Minibinder mutations at an arginine-rich site on a Sphingomonas DUF86 domain-containing protein

This site on a Sphingomonas DUF86 domain-containing protein crowds arginines around a few nonpolar side chains. A binder must cover the nonpolar patch while accommodating charges that are costly to strip of water. All structures and effects described here are computed predictions, not measurements.

Target sequence: MTDTEVFIGRTLARCRRVAAGAEELVPLLAGVMPFGGEDLAALNLMQRTAATAFLKRFEQLQDLIARAVRAIAGWTGVDAGSMTHRDIGDWLEKHALVSDAESWMVAVRLRNRLVHEYPIEEQEQVRRLNESWATMPLLRTITDNLGAYAEGKGLPS

Starting binder, 89 residues: MDLDKLSKQEKVDLVESIIKKVQDENDKLLFGGKKLKPKFKKYLFKAMLMELDLFDAMDSNNPSEEDVDSYIKSLIDIIKFLIKAFKNQ

Co-folded model of the target and the binder:
């Protein structure tokens, strides 16, 4: 098994682990999501901790999916190192791993907002949480689809 | 930078920040169309697998002082492998 194939397998395994970590947080948040308040400080400590972790899992998963796509595309022999997020979305759509490349770009733009440094107004964190909550099922679906794609190609998954 | 002045969480955040920047550059090199020397490629992949192991370890809740020290040591080891990789470019 080549080094690239080992990396693909390990990266996909981490995608699944991060996605599962996000799912573990759902019972803690489902009763209050989507959150209608203006400030996450209105949540109790457990809920605020879960919300912060959920945002982190979203960021991690989006980043890992992008890495997996570049590695798999590179494995097929194309120049994947310079793939933009638009190129990644197009690749996912081309291979029927997402229905619309624009859905990927929505997740990318949300992830870019999440990595923004301080200061951040309180309502922005509410919006980020609600958008991440709404978008996580897409990332879970892409993770599952990438696993199935890799398996069909005889790659570690 | 004086690591002794950072809190545990600040150290974790610093390690993560450095690794993310390195990962972006390594992905461009490894998965691009350019042919790479075999030894450069091998060292770079080893460093990247160590990066994945480090992130797995850093997912732990409430790390001890010893855990954080091990993250820093792992980061240093990753940097050493990257230096070896670039010497073989």
């Amino acid at each position: 098994m080549t080094d690239t194939e080992v990396f693909i397998g390990r990266t996909l395994a981490r995608c699944r682990r991060v996605a599962a970590g996000a799912e573990e947080l759902v019972p803690l948040l489902a009763g209050v999501m989507p959150f209608g308040g203006e400030d996450l400080a209105a949540l109790n400590l457990m809920q605020r901790t879960a919300a912060t972790a959920f945002l982190k899992r979203f960021e991690q998963l989006q980043d890992l999916i992008a890495r997996a796509v570049r590695a798999i595309a590179g494995w097929t022999g194309v120049d994947a190192g310079s793939m933009t997020h638009r190129d990644i979305g197009d690749w996912l759509e081309k291979h029927a791993l997402v229905s619309d490349a624009e859905s990927w770009m929505v997740a990318v733009r949300l992830r870019n907002r999440l990595v923004h440094e301080y200061p951040i107004e309180e309502q922005e964190q509410v919006r980020r949480l609600n958008e991440s909550w709404a978008t996580m099922p897409l990332l879970r679906t892409i993770t599952d689809n990438l696993g199935a794609y890799a398996e069909g190609k005889g790659l570690p998954s | 930078m004086d690591l002794d002045k950072l809190s545990k969480q600040e150290k974790v955040d610093l390690v993560e920040s450095i690794i993310k920047k390195v990962q972006d550059e390594n992905d461009k090199l490894l998965f691009g169309g350019k042919k790479l020397k075999p030894k450069f490629k091998k060292y770079l992949f080893k460093a990247m697998l160590m990066e994945l192991d480090l992130f797995d370890a850093m997912d732990s809740n409430n790390p001890s002082e010893e855990d954080v020290d091990s993250y820093i040591k792992s980061l240093i080891d990753i940097i050493k492998f990257l230096i070896k990789a670039f010497k073989n470019q």

The binder meets the site mainly through its first two helices. Each step mutates the template, the best binder so far.

Step 1. Changing glycine 32 to leucine and methionine 48 to phenylalanine is a large predicted downgrade to binding. Loop residue 32 still only grazes the target's Asp79 and Gly81, and residue 48, in helix 2, still rests against target Phe7. Binder Glu51 gains a salt bridge to target Arg67, so the contacts do not explain the decline.

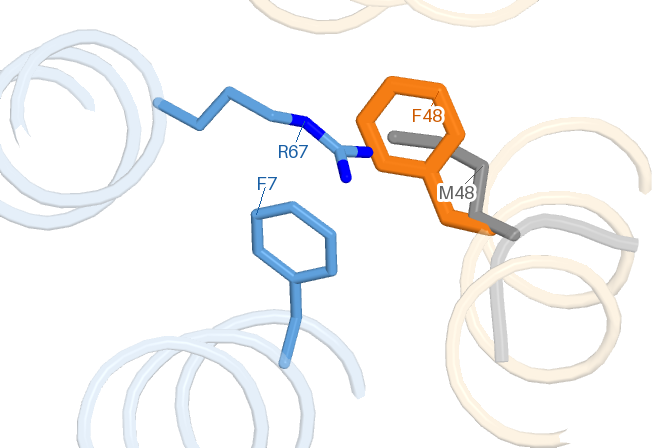
Methionine 48 to phenylalanine near target Phe7 and Arg67, with the old side chain gray, the new one orange and target residues blue. Throughout, dashed lines are the polar contacts of just the one model drawn; the text goes by what most predictions agree on, which may be fewer bonds.

Step 2. Applied to the template, lysine 28 to glutamate with leucine 52 to phenylalanine strongly disfavors predicted binding. Lys28, in helix 1, hardly reaches the target, whereas Leu52, in helix 2, lies against target Phe7 and Arg10. The mutant cannot be placed reliably. A ring may crowd position 52, but the charge reversal could also contribute.

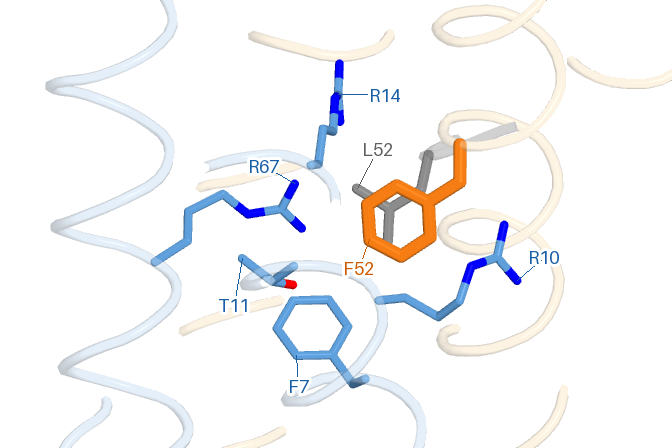
Leucine 52 to phenylalanine, with target Phe7, Arg10, Thr11, Arg14 and Arg67.

Step 3. With glycine 32 to valine and aspartate 56 to phenylalanine, the binder is predicted to hold the target far more loosely. Asp56, in helix 2, pairs with target Arg10, Arg14 and Arg17; the ring instead touches Arg14, Val18 and Leu64, probably a poor exchange for that charge pairing. Val32 remains peripheral. The binder shifts, losing its Gly33 hydrogen bond to target Asp79 and its Asp59 bridge to Arg14.

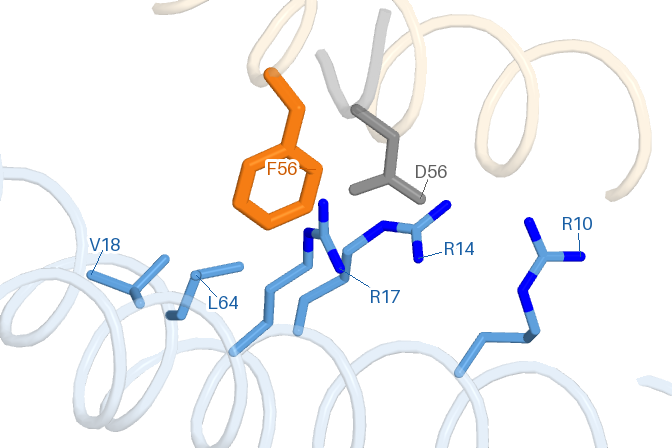
Aspartate 56 to phenylalanine, with target Arg10, Arg14, Arg17, Val18 and Leu64.

Step 4. Phenylalanine 31 to leucine with leucine 49 to isoleucine amounts to a predicted downgrade. In helix 1, Leu31 keeps target Arg70, Ala80 and Gly81 but gives up Phe7, Ala71 and the backbone hydrogen bond to Ala80. In helix 2, Ile49 keeps target Val6 but loses Phe7 and Arg10. Thinner nonpolar coverage plausibly outweighs a new bridge from binder Asp59 to target Arg57.

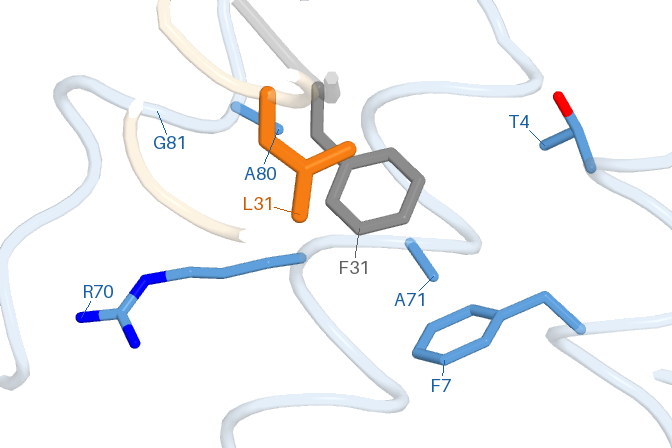
Phenylalanine 31 to leucine, with target Thr4, Phe7, Arg70, Ala71, Ala80 and Gly81.

Step 5. Introducing glutamine 23 to methionine and glycine 32 to serine disfavors binding in the model. Residue 23, in helix 1, stays against target Arg67 but loses its polar amide, while Ser32 only brushes target residues 79 to 81. Binder Gly33 loses its hydrogen bond to target Asp79, and binder Leu49 leaves Phe7. The loop may depend on glycine's backbone freedom.

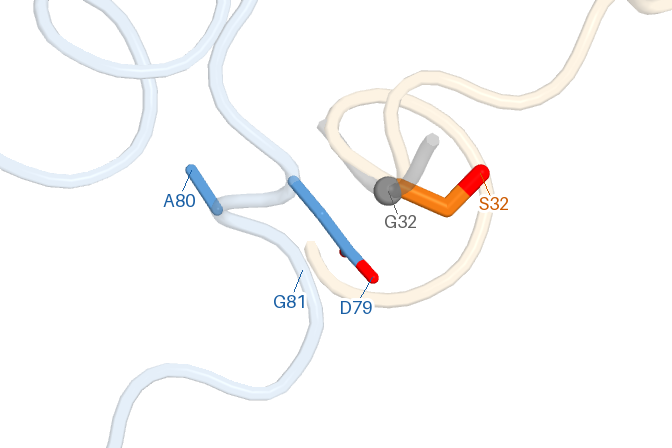
Glycine 32 to serine, with target Asp79, Ala80 and Gly81.

Step 6. For lysine 28 to arginine with phenylalanine 45 to tyrosine, the prediction is looser binding. Arg28 loses the lysine's faint contact with target Gly81. Tyr45, in helix 2, keeps target Asp3, Thr4 and Phe7 and adds a hydrogen bond to Thr4. The contacts offer no clear cause, although a hydroxyl can cost more to dehydrate than its bond returns.

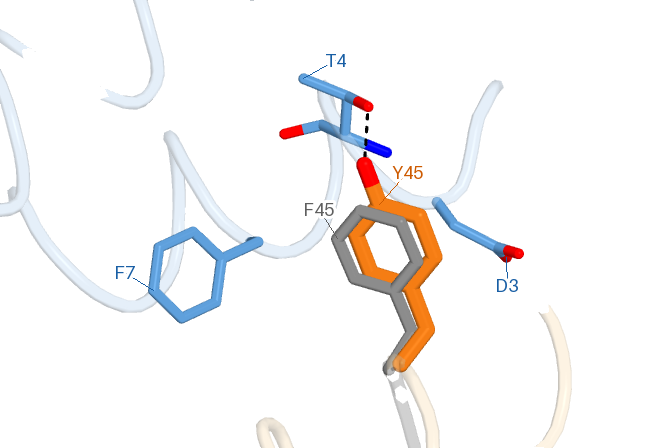
Phenylalanine 45 to tyrosine, with target Asp3, Thr4 and Phe7.

Step 7. Lysine 42 to arginine with phenylalanine 55 to glutamine, both in helix 2, is a predicted upgrade. Residue 42 remains at the fringe of target Asp3. Residue 55 trades ring packing on target Arg14 for a backbone hydrogen bond to it, and binder Asp59 gains a bridge to target Arg57 and a hydrogen bond to Gln60. A polar side chain may suit this charged edge, although neither mutation is tested alone. Both enter the template.

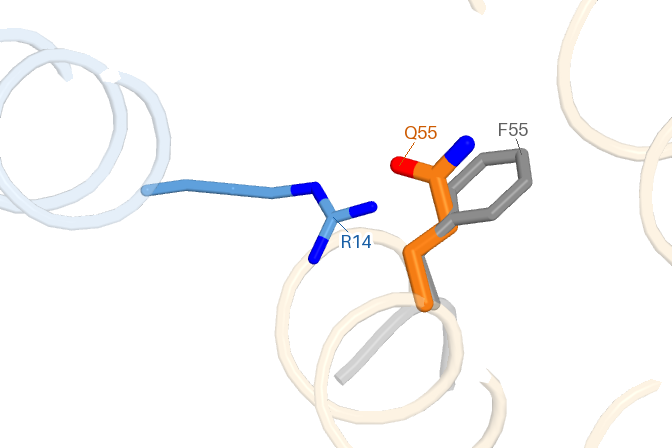
Phenylalanine 55 to glutamine, with target Arg14.

Step 8. On the new template, glycine 32 to methionine with methionine 48 to isoleucine works against predicted binding. Met32 makes no lasting contact, and Ile48 stays on target Phe7. Binder Asp27 and Glu51 gain contacts with target Arg67, and Leu30 with Phe7, but the backbone hydrogen bonds from binder Phe31 and Gly33 to target Ala80 and Asp79 disappear. This again suggests a loop disturbed by replacing Gly32.

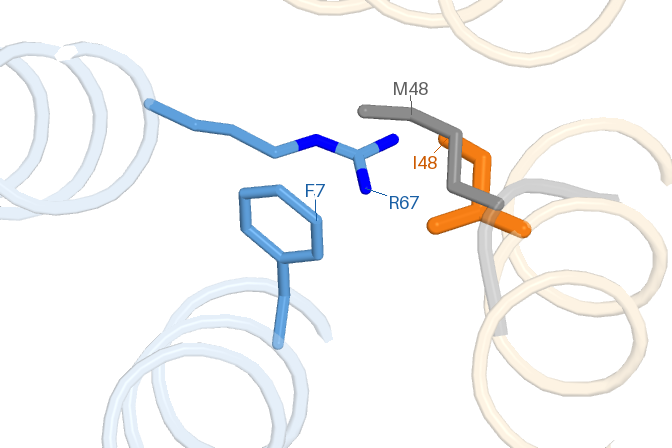
Methionine 48 to isoleucine, with target Phe7 and Arg67.

Step 9. With methionine 48 to tyrosine and aspartate 59 to glutamate, modelled binding is much looser. Tyr48 retains target Phe7. Glu59, in helix 2, keeps target Arg14 and reaches Arg17 but abandons Arg57 and Gln60, while binder Gln55 settles against Arg14. The longer acid may be misplaced, or an aromatic ring may fit position 48 poorly, which would agree with step 1.

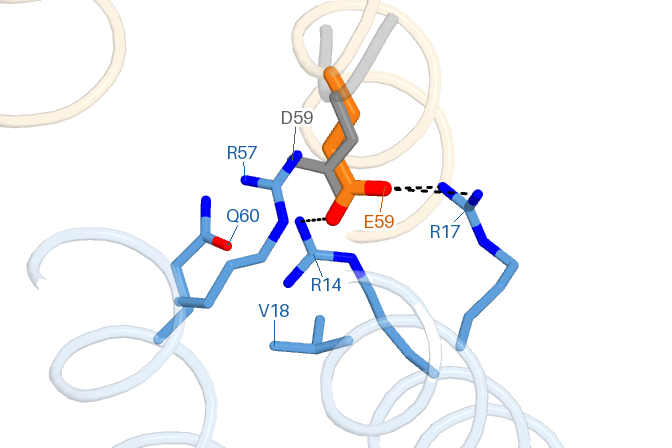
Aspartate 59 to glutamate, with target Arg14, Arg17, Val18, Arg57 and Gln60.

Step 10. Glutamate 16 to asparagine with methionine 48 to lysine is a large computed downgrade. Neutralizing residue 16, in helix 1, removes its salt bridge to target Lys56. Lys48 still touches target Phe7 but brings positive charge near Arg67. Binder Leu49 and Asp59 lose target Phe7 and Arg57, respectively. Both mutations make the binder more positive, which probably suits this basic surface badly.

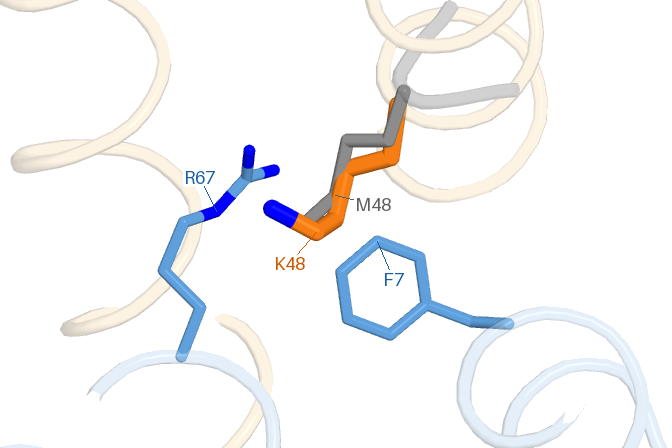
Methionine 48 to lysine, with target Phe7 and Arg67.

Step 11. Applied together, glycine 33 to lysine and serine 70 to asparagine are about neutral for predicted binding. Loop residue 33 keeps its backbone hydrogen bond to target Asp79, which needs no particular side chain, and adds packing there. Residue 70, in helix 3, has no stable target contact in either form. The template is unchanged.

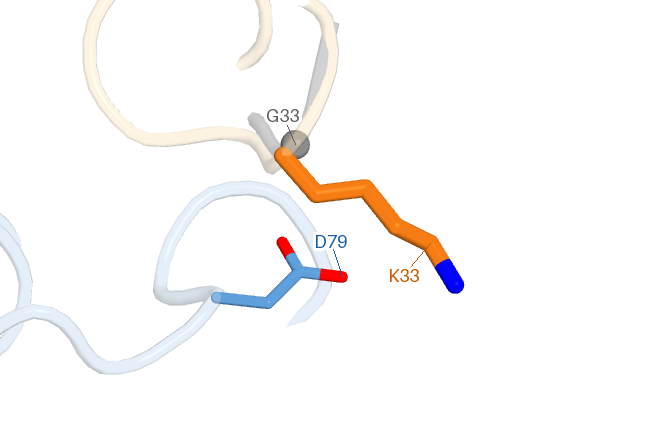
Glycine 33 to lysine, with target Asp79.

Step 12. With alanine 47 to glycine and glutamine 55 to valine, the binder is expected to grip far more loosely. Residue 47 stays off the interface. Val55 returns to packing on target Arg14 in place of the hydrogen bond, while binder Leu49 loses target Arg10 and binder Asp59 loses Gln60. Glycine and valine both favor helices less than the residues they replace, so helix 2 may also suffer.

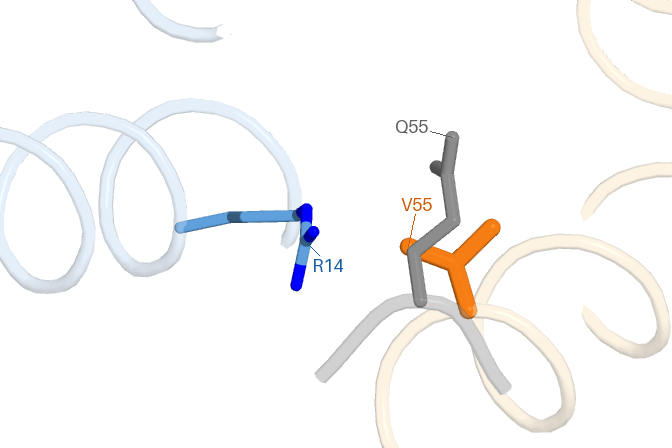
Glutamine 55 to valine, with target Arg14.

Step 13. Aspartate 27 to glutamate with methionine 48 to glutamine is an upgrade to predicted binding. Glu27, in helix 1, keeps the bridge to target Arg67, and its longer chain also reaches Phe7. Gln48 stays on Phe7; being unbranched, polar and uncharged, it may suit the border with Arg67. Binder Asp59 loses target Arg57, and binder Glu51 bridges to Arg67, as it also does in the poorer designs of steps 1 and 8. Both mutations are carried forward, their separate contributions unknown.

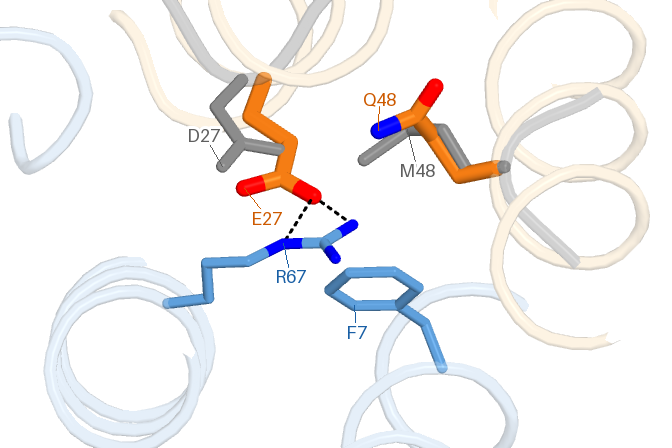
Aspartate 27 to glutamate and methionine 48 to glutamine, with target Phe7 and Arg67.

Step 14. Adding leucine 3 to isoleucine and glycine 33 to lysine leaves modelled binding essentially unchanged. Residue 3, in the binder's N-terminal loop, has no steady target contact before or after. Lys33 leans on target Asp79, which Gly33 now only grazes, but as in step 11 this brings no evident benefit. Neither mutation is kept.

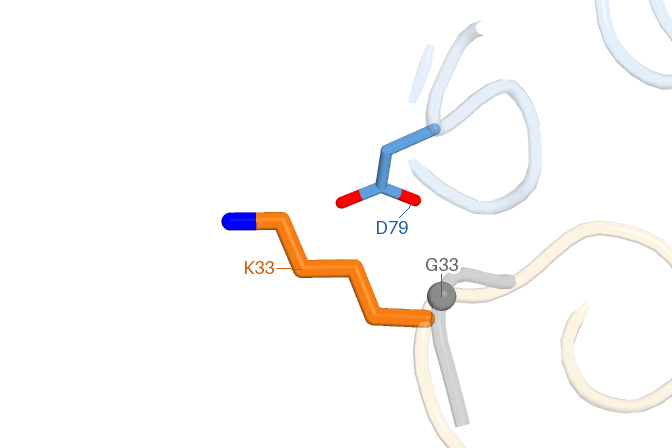
Glycine 33 to lysine on the current template, with target Asp79.

Step 15. With phenylalanine 31 to histidine and aspartate 56 to glutamine, predicted binding is far looser. His31 gives up target Phe7, Ala71, Ala80 and Gly81, merely skimming Thr84. Gln56 loses all three arginine bridges and only brushes target Arg10. The binder shifts: its Glu27 moves from target Arg67 to Arg70 and His85, its Asp24 pairs with Arg111, and its Gln23 and Arg42 lose Arg67 and Asp3. Two anchors appear to have been removed at once.

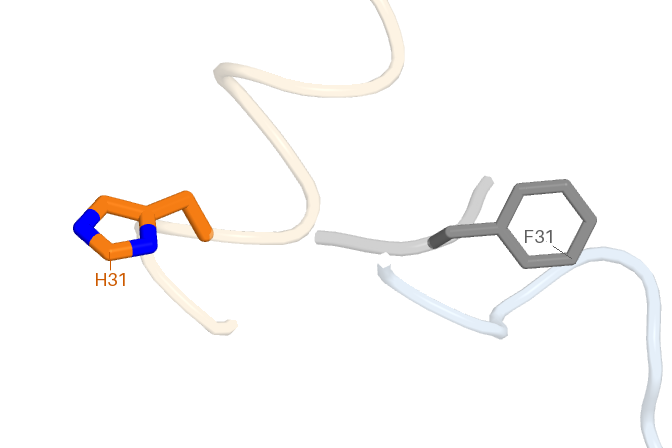
Phenylalanine 31 to histidine, with the old binder overlaid on the new pose and no target residue near enough to draw.

The best design is the step 13 template, carrying Glu27, Arg42, Gln48 and Gln55. It is predicted to bind far better than the starting binder, with a confidently modelled interface.

Final sequence: MDLDKLSKQEKVDLVESIIKKVQDENEKLLFGGKKLKPKFKRYLFKAQLMELDLQDAMDSNNPSEEDVDSYIKSLIDIIKFLIKAFKNQ

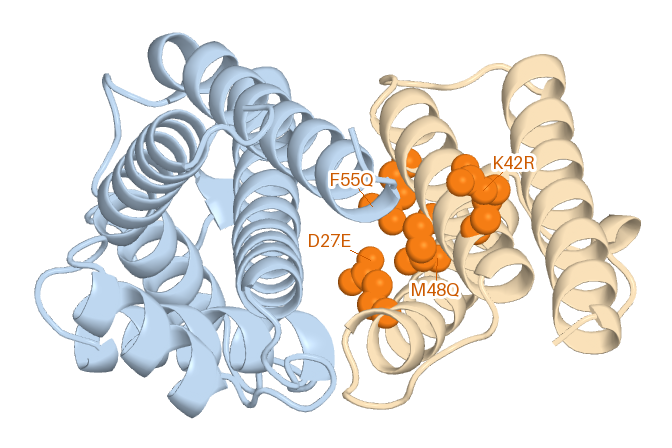
The final complex, with the target pale blue, the binder pale orange and side chains that differ from the start as orange spheres.

The predictions favor a nonpolar cover for target Phe7, ringed by acids, although paired mutations make each single preference an inference. Binder Phe31, Phe45, Leu49 and Leu52 form the cover, and Phe31 also bonds through its backbone to target Ala80 and Gly81. Binder Asp53, Asp56 and Asp59 meet the target's Arg10, Arg14 and Arg17 cluster, Glu27 and Glu51 pair with target Arg67, and Glu16 with target Lys56. At the margins, the favored binder has uncharged glutamines at 23, 48 and 55, and Arg42 bridging to target Asp3.

The models argue against neutralizing binder Glu16 or Asp56, lengthening Asp59, reshaping the nonpolar cover, placing a ring, β-branch or positive charge at 48, and weakening helix 2. Every design replacing Gly32 fares worse, whereas neighboring position 33 tolerates lysine. An added contact does not by itself ensure better predicted binding.